# Substitutions in a minibinder against a Verrucomicrobiae nucleic acid-binding protein

The target is a nucleic acid-binding protein from Verrucomicrobiae.

Target sequence: MNFVLDSSLALAFVLEDEAAPATDQILDTLGQGARALVPALWRWEVANVLVLAERRKRISSAAAHRHLAHLKSLPIEVDETALEEAWSATHLLAHKHKLTSYDAAYLEMAIRHGLALGSLDVELRSAAKVEQVPLLPAKLARQ

Starting binder: MSPEEKERAFKRNLLFVAFELQQRIAAAGGKMSPEEIYEAALEIMKVMLTDEQLAEARRRYGLR

Computed backbone of the complex, before any changes:
């Protein structure tokens, strides 16, 4: 089974202080044959978060390099059509749900492909519920 | 770190080694079953594992 993967969930796969049982279970599905679908901008978003985490001394330079290598190893497919929707369906979703265009791109892909959306971002998850898009993880662990 | 957190961390590391191997095998035009990939990943990791950790991993994945 495939799913759309945003940067928040992807980073939880590698950042130790964001690791949780629910996100580890999703990572397990990739090990069992699931594939992640991302827009082209996903690599830039992930890299930017890791650059900032390193700059803020949240992680070492060695850890940032290792995390990028790990994320590169994931069974990920880029949806090239997502870029074509940036000024059409994605823009409309961003407006409807008060999302950034970047966040709306993940939602647009999930709708168009009929896939679950993998995200830890509360506002993006809220928009997905309105659009009847299944979420991964189904519930956020809170405390 | 709790035992549960250690087990999850080990599993994440194993998965990433397996992902790397799978990509290298595919790039070379090869094919391995998931079971073979995990066994090879455990062999790569075993220099870093206690015998108990290795035995637990083999049980968890149904490996020899």
């Amino acid at each position: 089974m495939n799913f759309v993967l945003d940067s928040s969930l992807a980073l939880a796969f590698v950042l130790e202080d964001e690791a949780a049982p629910a996100t580890d279970q999703i990572l397990d599905t990739l090990g069992q044959g699931a594939r992640a679908l991302v827009p082209a901008l996903w690599r830039w978003e992930v890299a930017n978060v890791l650059v900032l985490a390193e700059r803020r001394k949240r992680i070492s330079s060695a850890a940032a390099h290792r995390h990028l290598a790990h994320l590169k190893s994931l069974p990920i497919e880029v949806d090239e059509t997502a870029l074509e929707e940036a000024w059409s369906a994605t823009h409309l979703l961003a407006h409807k749900h008060k999302l950034t265009s970047y966040d709306a791109a993940y939602l647009e892909m999930a709708i168009r492909h009929g896939l679950a959306l993998g995200s830890l971002d509360v506002e993006l998850r809220s928009a997905a519920k309105v659009e009847q898009v299944p979420l991964l993880p189904a519930k956020l662990a809170r405390q | 770190m709790s035992p549960e957190e250690k087990e999850r961390a080990f599993k994440r590391n194993l998965l990433f080694v397996a992902f790397e191997l799978q990509q290298r095998i595919a790039a070379a035009g090869g094919k391995m079953s998931p079971e073979e990939i995990y066994e090879a990943a455990l062999e790569i990791m075993k220099v870093m594992l206690t015998d108990e950790q290795l035995a637990e991993a083999r049980r968890r994945y149904g490996l020899r």

Every structure and effect reported here comes from computational prediction, not measurement.

## Design 1: K11H+R12M+Q23W

In the starting binder, the first template, Lys11 and Arg12 form salt bridges with target Asp28 and Asp24 respectively, while Gln23 hydrogen-bonds to the target backbone at Lys72, Ser73 and Leu74. Here is what K11H+R12M+Q23W does to this binder: it lowers predicted affinity. The variant has no reliable placement and is set aside. Losing these polar contacts may be responsible, but no single substitution can be blamed.

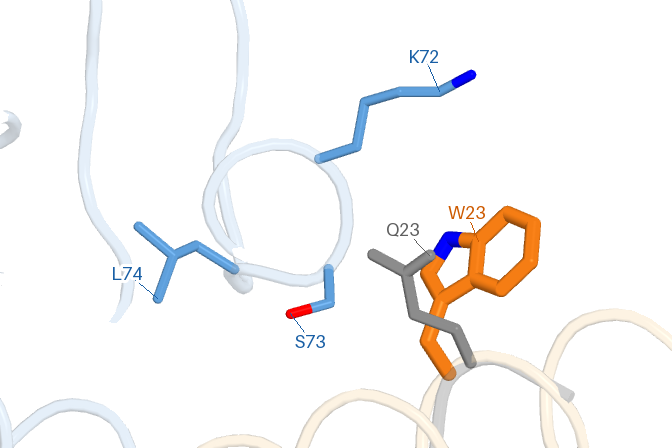
Q23W overlaid on the template's pose, with the old side chain gray, the new one orange, and target Lys72, Ser73 and Leu74 blue. In every panel, a dashed line is a polar contact in that particular model; the text goes by what most predictions agree on, which may be fewer bonds.

## Design 2: L15A

Leu15, in the binder's first helix, rests against target Leu27 and Asp28. Taken on its own, L15A appears to favor binding strongly in the prediction, and this design becomes the template. Ala15 makes no lasting contact, and the salt bridges from binder Arg8 and Lys11 disappear. However, Met48 in the second helix now meets target Ala69 and His70. The smaller side chain may let the binder settle differently, bringing both helices into play.

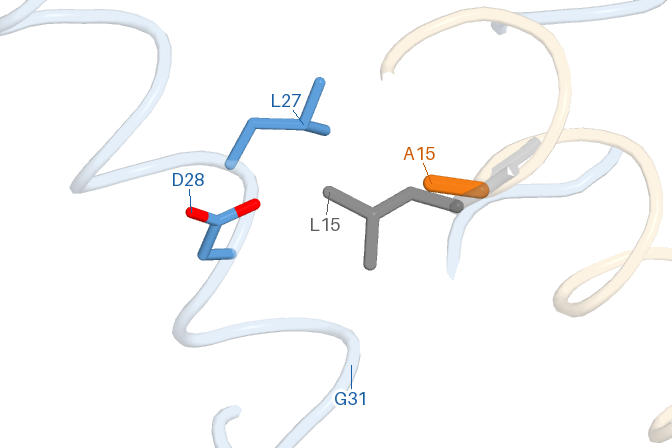
L15A beside target Leu27, Asp28 and Gly31.

## Design 3: M48L

Binder Met48 lies against target Ala69 and His70, and its backbone hydrogen-bonds to His70. The M48L variant is predicted to bind less strongly, so methionine stays. Leucine keeps the same contacts, which leaves the loss unexplained, though an unbranched, flexible chain may fit this surface better.

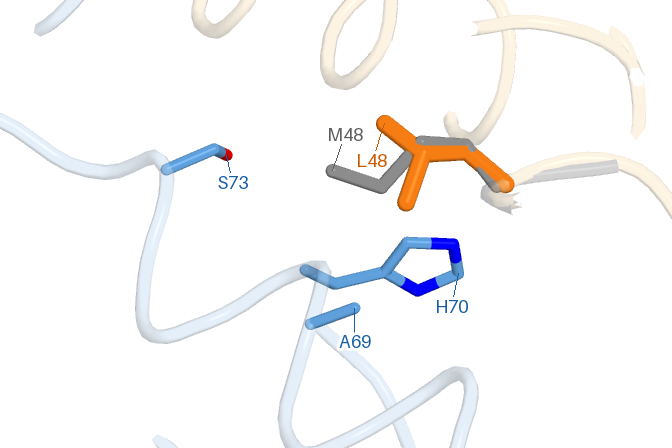
M48L with target Ala69, His70 and Ser73.

## Design 4: Q23K

In the template, binder Gln23 touches target Ser73 and hydrogen-bonds to its backbone. With Q23K, the template is expected to be outperformed as a binder, so lysine is carried forward. Lys23 still touches Ser73 but bonds to the backbone of target Lys72 and Leu74. A target helix ends here, and its exposed carbonyl oxygens plausibly suit a positively charged donor.

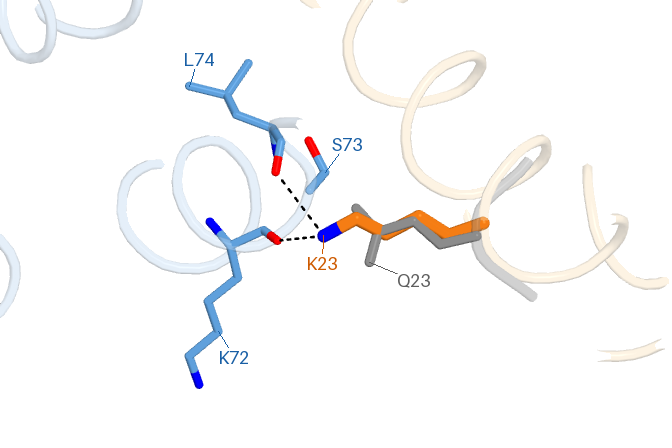
Q23K next to target Lys72, Ser73 and Leu74.

## Design 5: R12A

Binder Arg12 forms a salt bridge with target Asp24 and leans on Leu27. What R12A does to this binder is lower its computed affinity sharply. No dependable complex emerges, and arginine stays. Alanine likely lacks both the charge and the reach this acidic patch calls for.

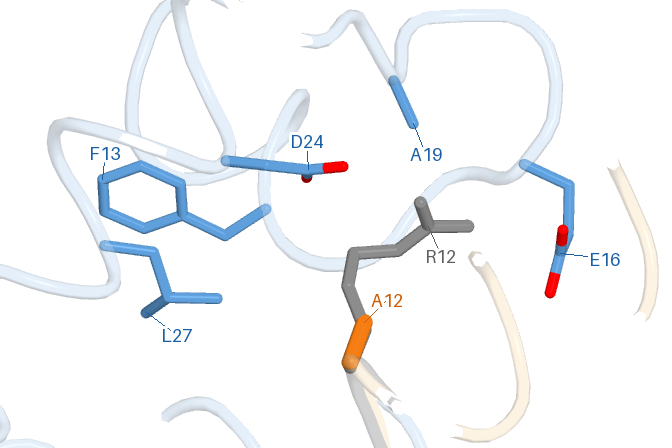
R12A overlaid on the template's pose, near target Glu16, Asp24 and Leu27.

## Design 6: E20K

Binder Glu20 only grazes target Ser73. By itself, E20K appears to disfavor binding in the model and is dropped. Lys20 grazes the same serine, while binder Phe19 loses its contact with target Leu27. The charge reversal may act indirectly, by disturbing neighboring packing.

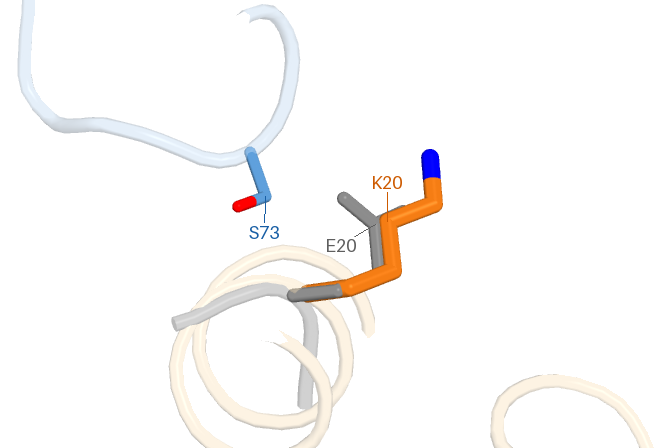
E20K alongside target Ser73.

## Design 7: F16L

Binder Phe16 sits among target Phe13, Val14, Leu27, His70 and Leu74. The F16L variant is predicted to bind far less strongly and is not kept. Its position on the target is uncertain. Leucine is also hydrophobic, so this largely nonpolar pocket probably needs the size and flat shape of the ring.

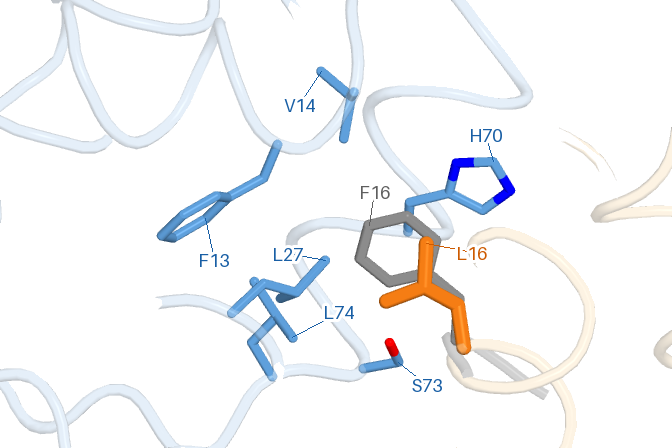
F16L among target Phe13, Val14, Leu27, His70 and Leu74.

## Design 8: E39R

Glu39, in the binder's second helix, has no persistent contact with the target. If E39R goes ahead, the template is expected to be roughly matched as a binder, so it stays as it is. Arg39 finds no partner either, which likely explains why reversing the charge matters so little.

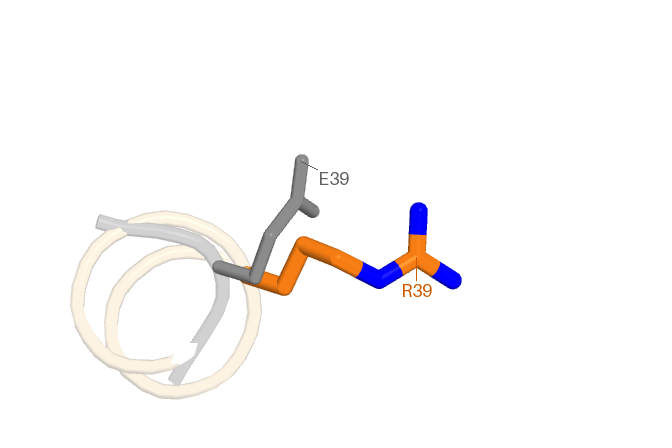
E39R, with no target residue near enough to draw.

## Design 9: N13V+E20H+K23A

Binder Asn13 and Glu20 brush target His70 and Ser73 respectively, and Lys23 bonds to the target backbone. Here is the effect of N13V+E20H+K23A: predicted affinity falls steeply. The variant cannot be placed reliably and is discarded. Alanine cannot make lysine's hydrogen bonds, a plausible cause, though the other two substitutions may contribute.

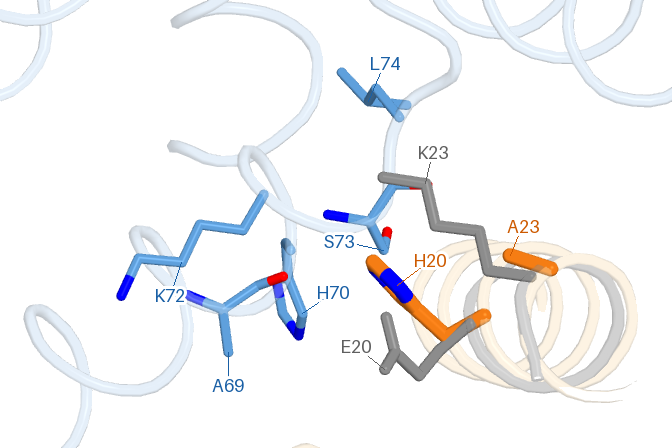
K23A and E20H overlaid on the template's pose, near target His70, Lys72, Ser73 and Leu74.

## Design 10: F16Q

Binder Phe16 occupies the pocket around target Val14, Leu27 and Leu74. Taken alone, F16Q is computed to disfavor binding heavily, and the template stands. No convincing bound arrangement is found. A polar amide is probably costly to bury here and replaces little of the ring's packing.

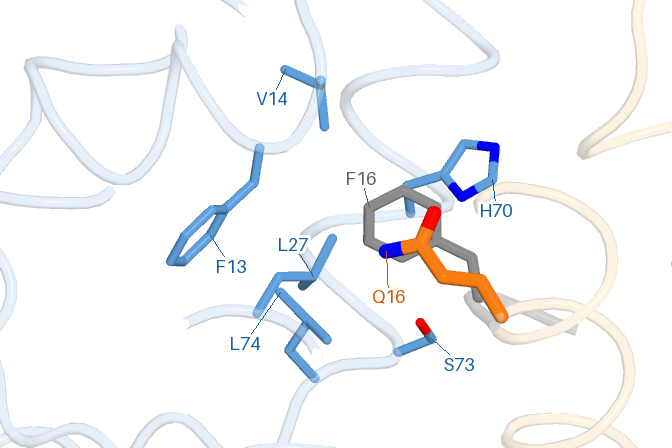
F16Q with target Phe13, Val14, Leu27, His70 and Leu74.

## Design 11: R12H

Binder Arg12 pairs with target Asp24 and lies along Leu27. The R12H variant probably binds less strongly, by the prediction, and is not adopted. His12 instead hydrogen-bonds to the backbone of target Phe13, and binder Asn13 gains contact with target His70. Meanwhile, binder Phe16 loses target Phe13, and Lys23 loses its bond to target Leu74. The new contacts apparently do not repay these losses and the missing salt bridge.

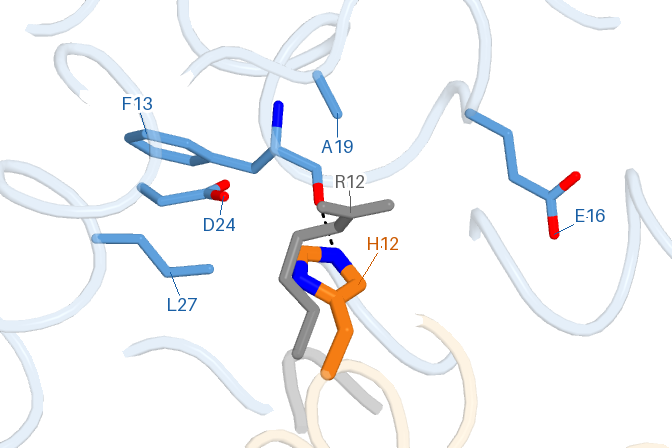
R12H near target Phe13, Glu16, Asp24 and Leu27.

## Design 12: M1I

Met1, at the binder's N-terminus, only skims target Glu16. With M1I in place, the template is expected to be about equaled, and it is retained. Ile1 holds no steady contact, suggesting that this end of the chain contributes little.

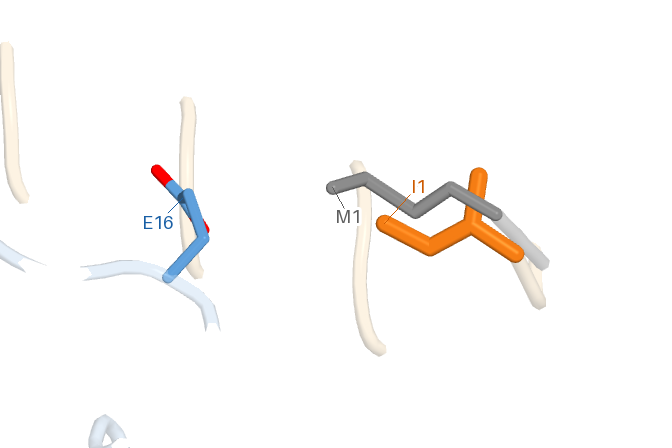
M1I near target Glu16.

## Design 13: A15L+A18Q+E36Q

Binder Ala15, Ala18 and Glu36 all lack lasting target contacts. Here is what A15L+A18Q+E36Q does: it raises predicted affinity, and all three substitutions enter the template. Leu15 rests on target Leu27, Gln18 hydrogen-bonds to the backbone of target Gly31, and Gln36 has no steady partner. Binder Lys23 adds a bond to the backbone of target Ser73.

Removing Leu15 helped earlier, so its value may depend on the surrounding sequence, or the other substitutions may outweigh its cost. This design cannot separate their contributions.

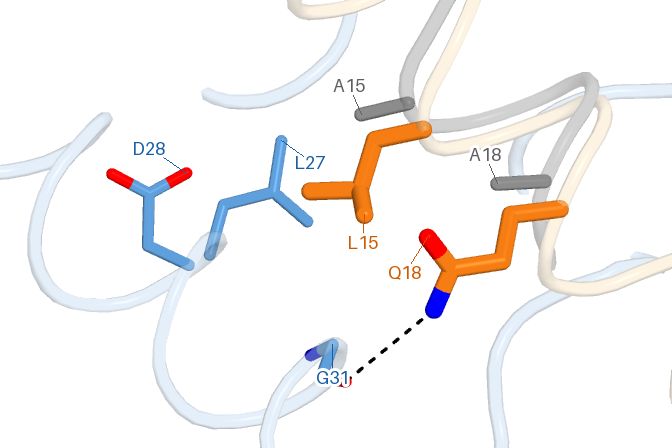
A15L and A18Q beside target Leu27, Asp28 and Gly31.

## Design 14: F19L

Binder Phe19 spans target Leu27, Leu30, Gly31, Ser73, Leu74 and Pro75. On its own, F19L appears roughly binding-neutral in the model, and phenylalanine stays. Leu19 keeps only the contacts with Ser73 and Pro75, which may be enough. A broad footprint does not necessarily make a residue indispensable.

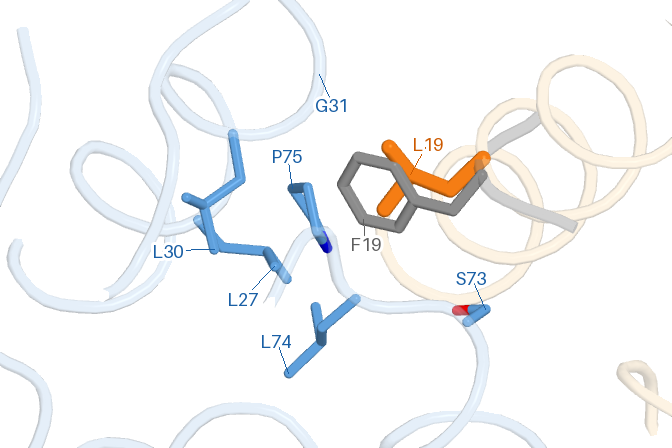
F19L among target Leu27, Leu30, Gly31, Ser73, Leu74 and Pro75.

## Design 15: A9N+F19L+M48T

Binder Ala9 just reaches target Glu16, Phe19 covers the patch between target Leu27 and Pro75, and Met48 meets target Ala69 and His70. The A9N+F19L+M48T variant is expected to bind less strongly and is left behind.

Asn9 hydrogen-bonds to target Glu16, while binder Arg12 loses the salt bridge it makes there in the template. Leu19 again covers less surface, Thr48 loses target Ala69, and Lys23 loses its bond to target Ser73. Since F19L alone is about neutral, competition for Glu16 or the shorter residue 48 may be responsible, though neither is isolated.

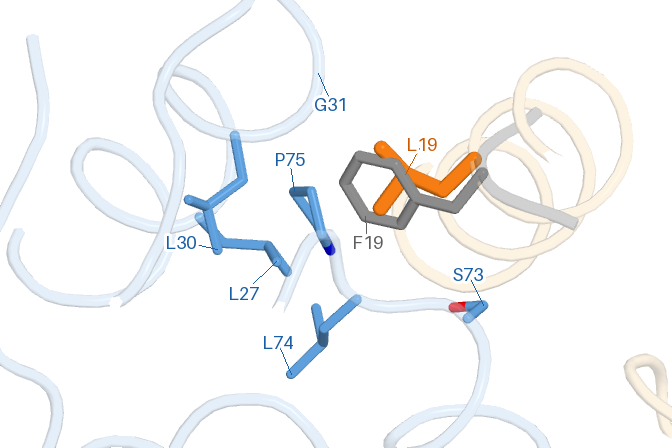
The F19L substitution of this design, with target Leu27, Ser73 and Pro75.

## Design 16: L15E

Binder Leu15 lies against target Leu27. If L15E goes ahead, the template is predicted to be by far the better binder, so leucine remains. The variant has no trustworthy pose. Alanine was well tolerated here earlier, so the likelier problem is a negative charge beside the target's nonpolar Leu27 and acidic Asp28, rather than lost packing.

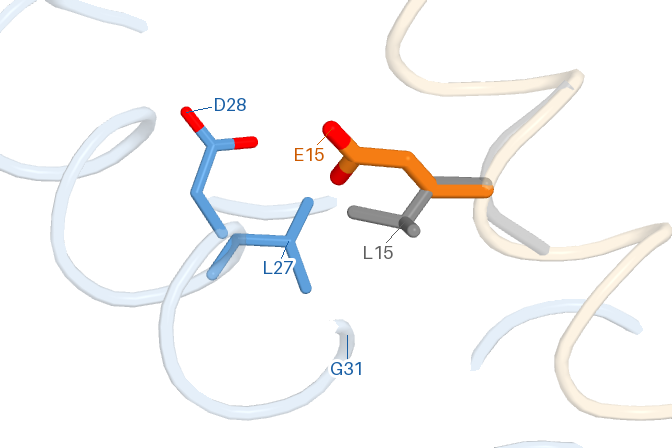
L15E overlaid on the template's pose, beside target Leu27, Asp28 and Gly31.

## Design 17: Q18W

Binder Gln18 hydrogen-bonds to the backbone of target Gly31. What Q18W does is leave modelled affinity essentially unchanged, and glutamine stays. Trp18 gives up the bond and only brushes Gly31, suggesting that this hydrogen bond is not essential.

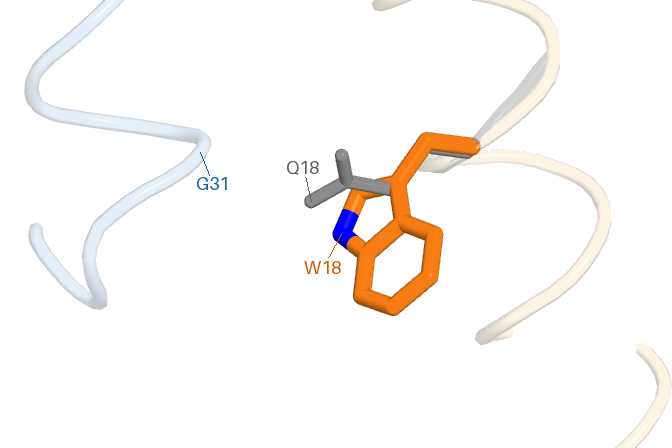
Q18W next to target Gly31.

## Design 18: F16R

Binder Phe16 still nestles against target Phe13, Val14, Leu27, His70 and Leu74. In isolation, F16R is predicted to disfavor binding severely and is rejected. The complex cannot be modelled with confidence. Arginine has bulk, but its charge probably finds no compensation in this pocket.

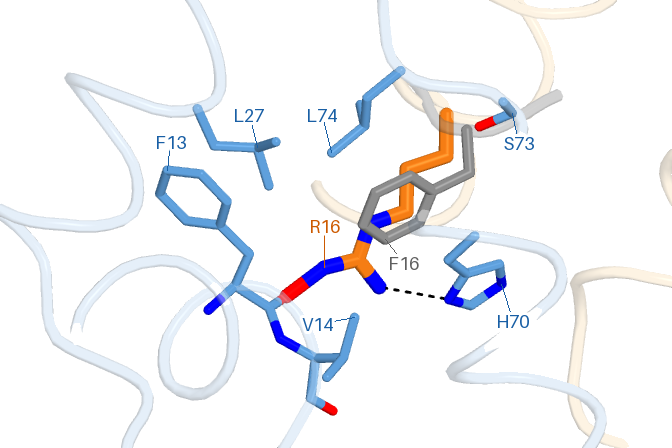
F16R among target Phe13, Val14, Leu27, His70 and Leu74.

## Design 19: L15R+F16L+M48F

Binder Leu15 touches target Leu27, Phe16 fills the adjacent pocket, and Met48 rests on target Ala69 and His70. The L15R+F16L+M48F variant is computed to bind much less strongly, and the template holds.

Arg15 gains a salt bridge with target Asp28 and Phe48 adds contact with target Ser73, but Leu16 reaches only Leu27 and His70 in the pocket. Binder Arg12, Gln18 and Phe19 also lose contacts. F16L was very damaging alone and is the likeliest cause, while the separate effects of the other two remain unknown.

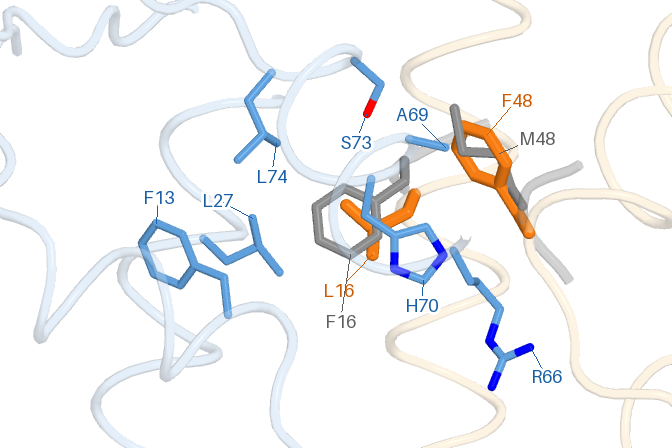
F16L and M48F with target Phe13, Leu27, Ala69, His70 and Ser73.

## What the predictions favor

The best overall is design 13, which is predicted to bind far better than the starting binder, with a confidently modelled interface. Its net substitutions are A18Q+Q23K+E36Q, since position 15 returns to leucine.

Final binder: MSPEEKERAFKRNLLFVQFELQKRIAAAGGKMSPEQIYEAALEIMKVMLTDEQLAEARRRYGLR

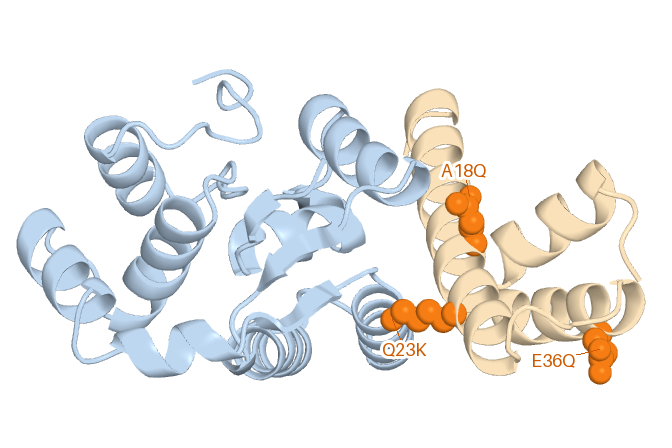
The final complex, with the target pale blue, the binder pale orange, and side chains that differ from the start as orange spheres.

The predictions favor phenylalanine at binder position 16, filling the target's nonpolar pocket, with a long, positively charged side chain on either side. Arg12 pairs with target Glu16 and Asp24, and Lys23 donates hydrogen bonds to the target backbone from Lys72 to Leu74. On the second helix, methionine at position 48 suits target Ala69 and His70 better than leucine does.

Binder position 15 accommodates alanine or leucine, depending on context, and position 19 accepts phenylalanine or leucine. Positions 1, 18 and 39 tolerate the single substitutions tried. The changes to avoid, by these predictions, are a smaller, polar or charged residue at 16, a shorter neutral one at 12, a negative charge at 15, and lysine at 20.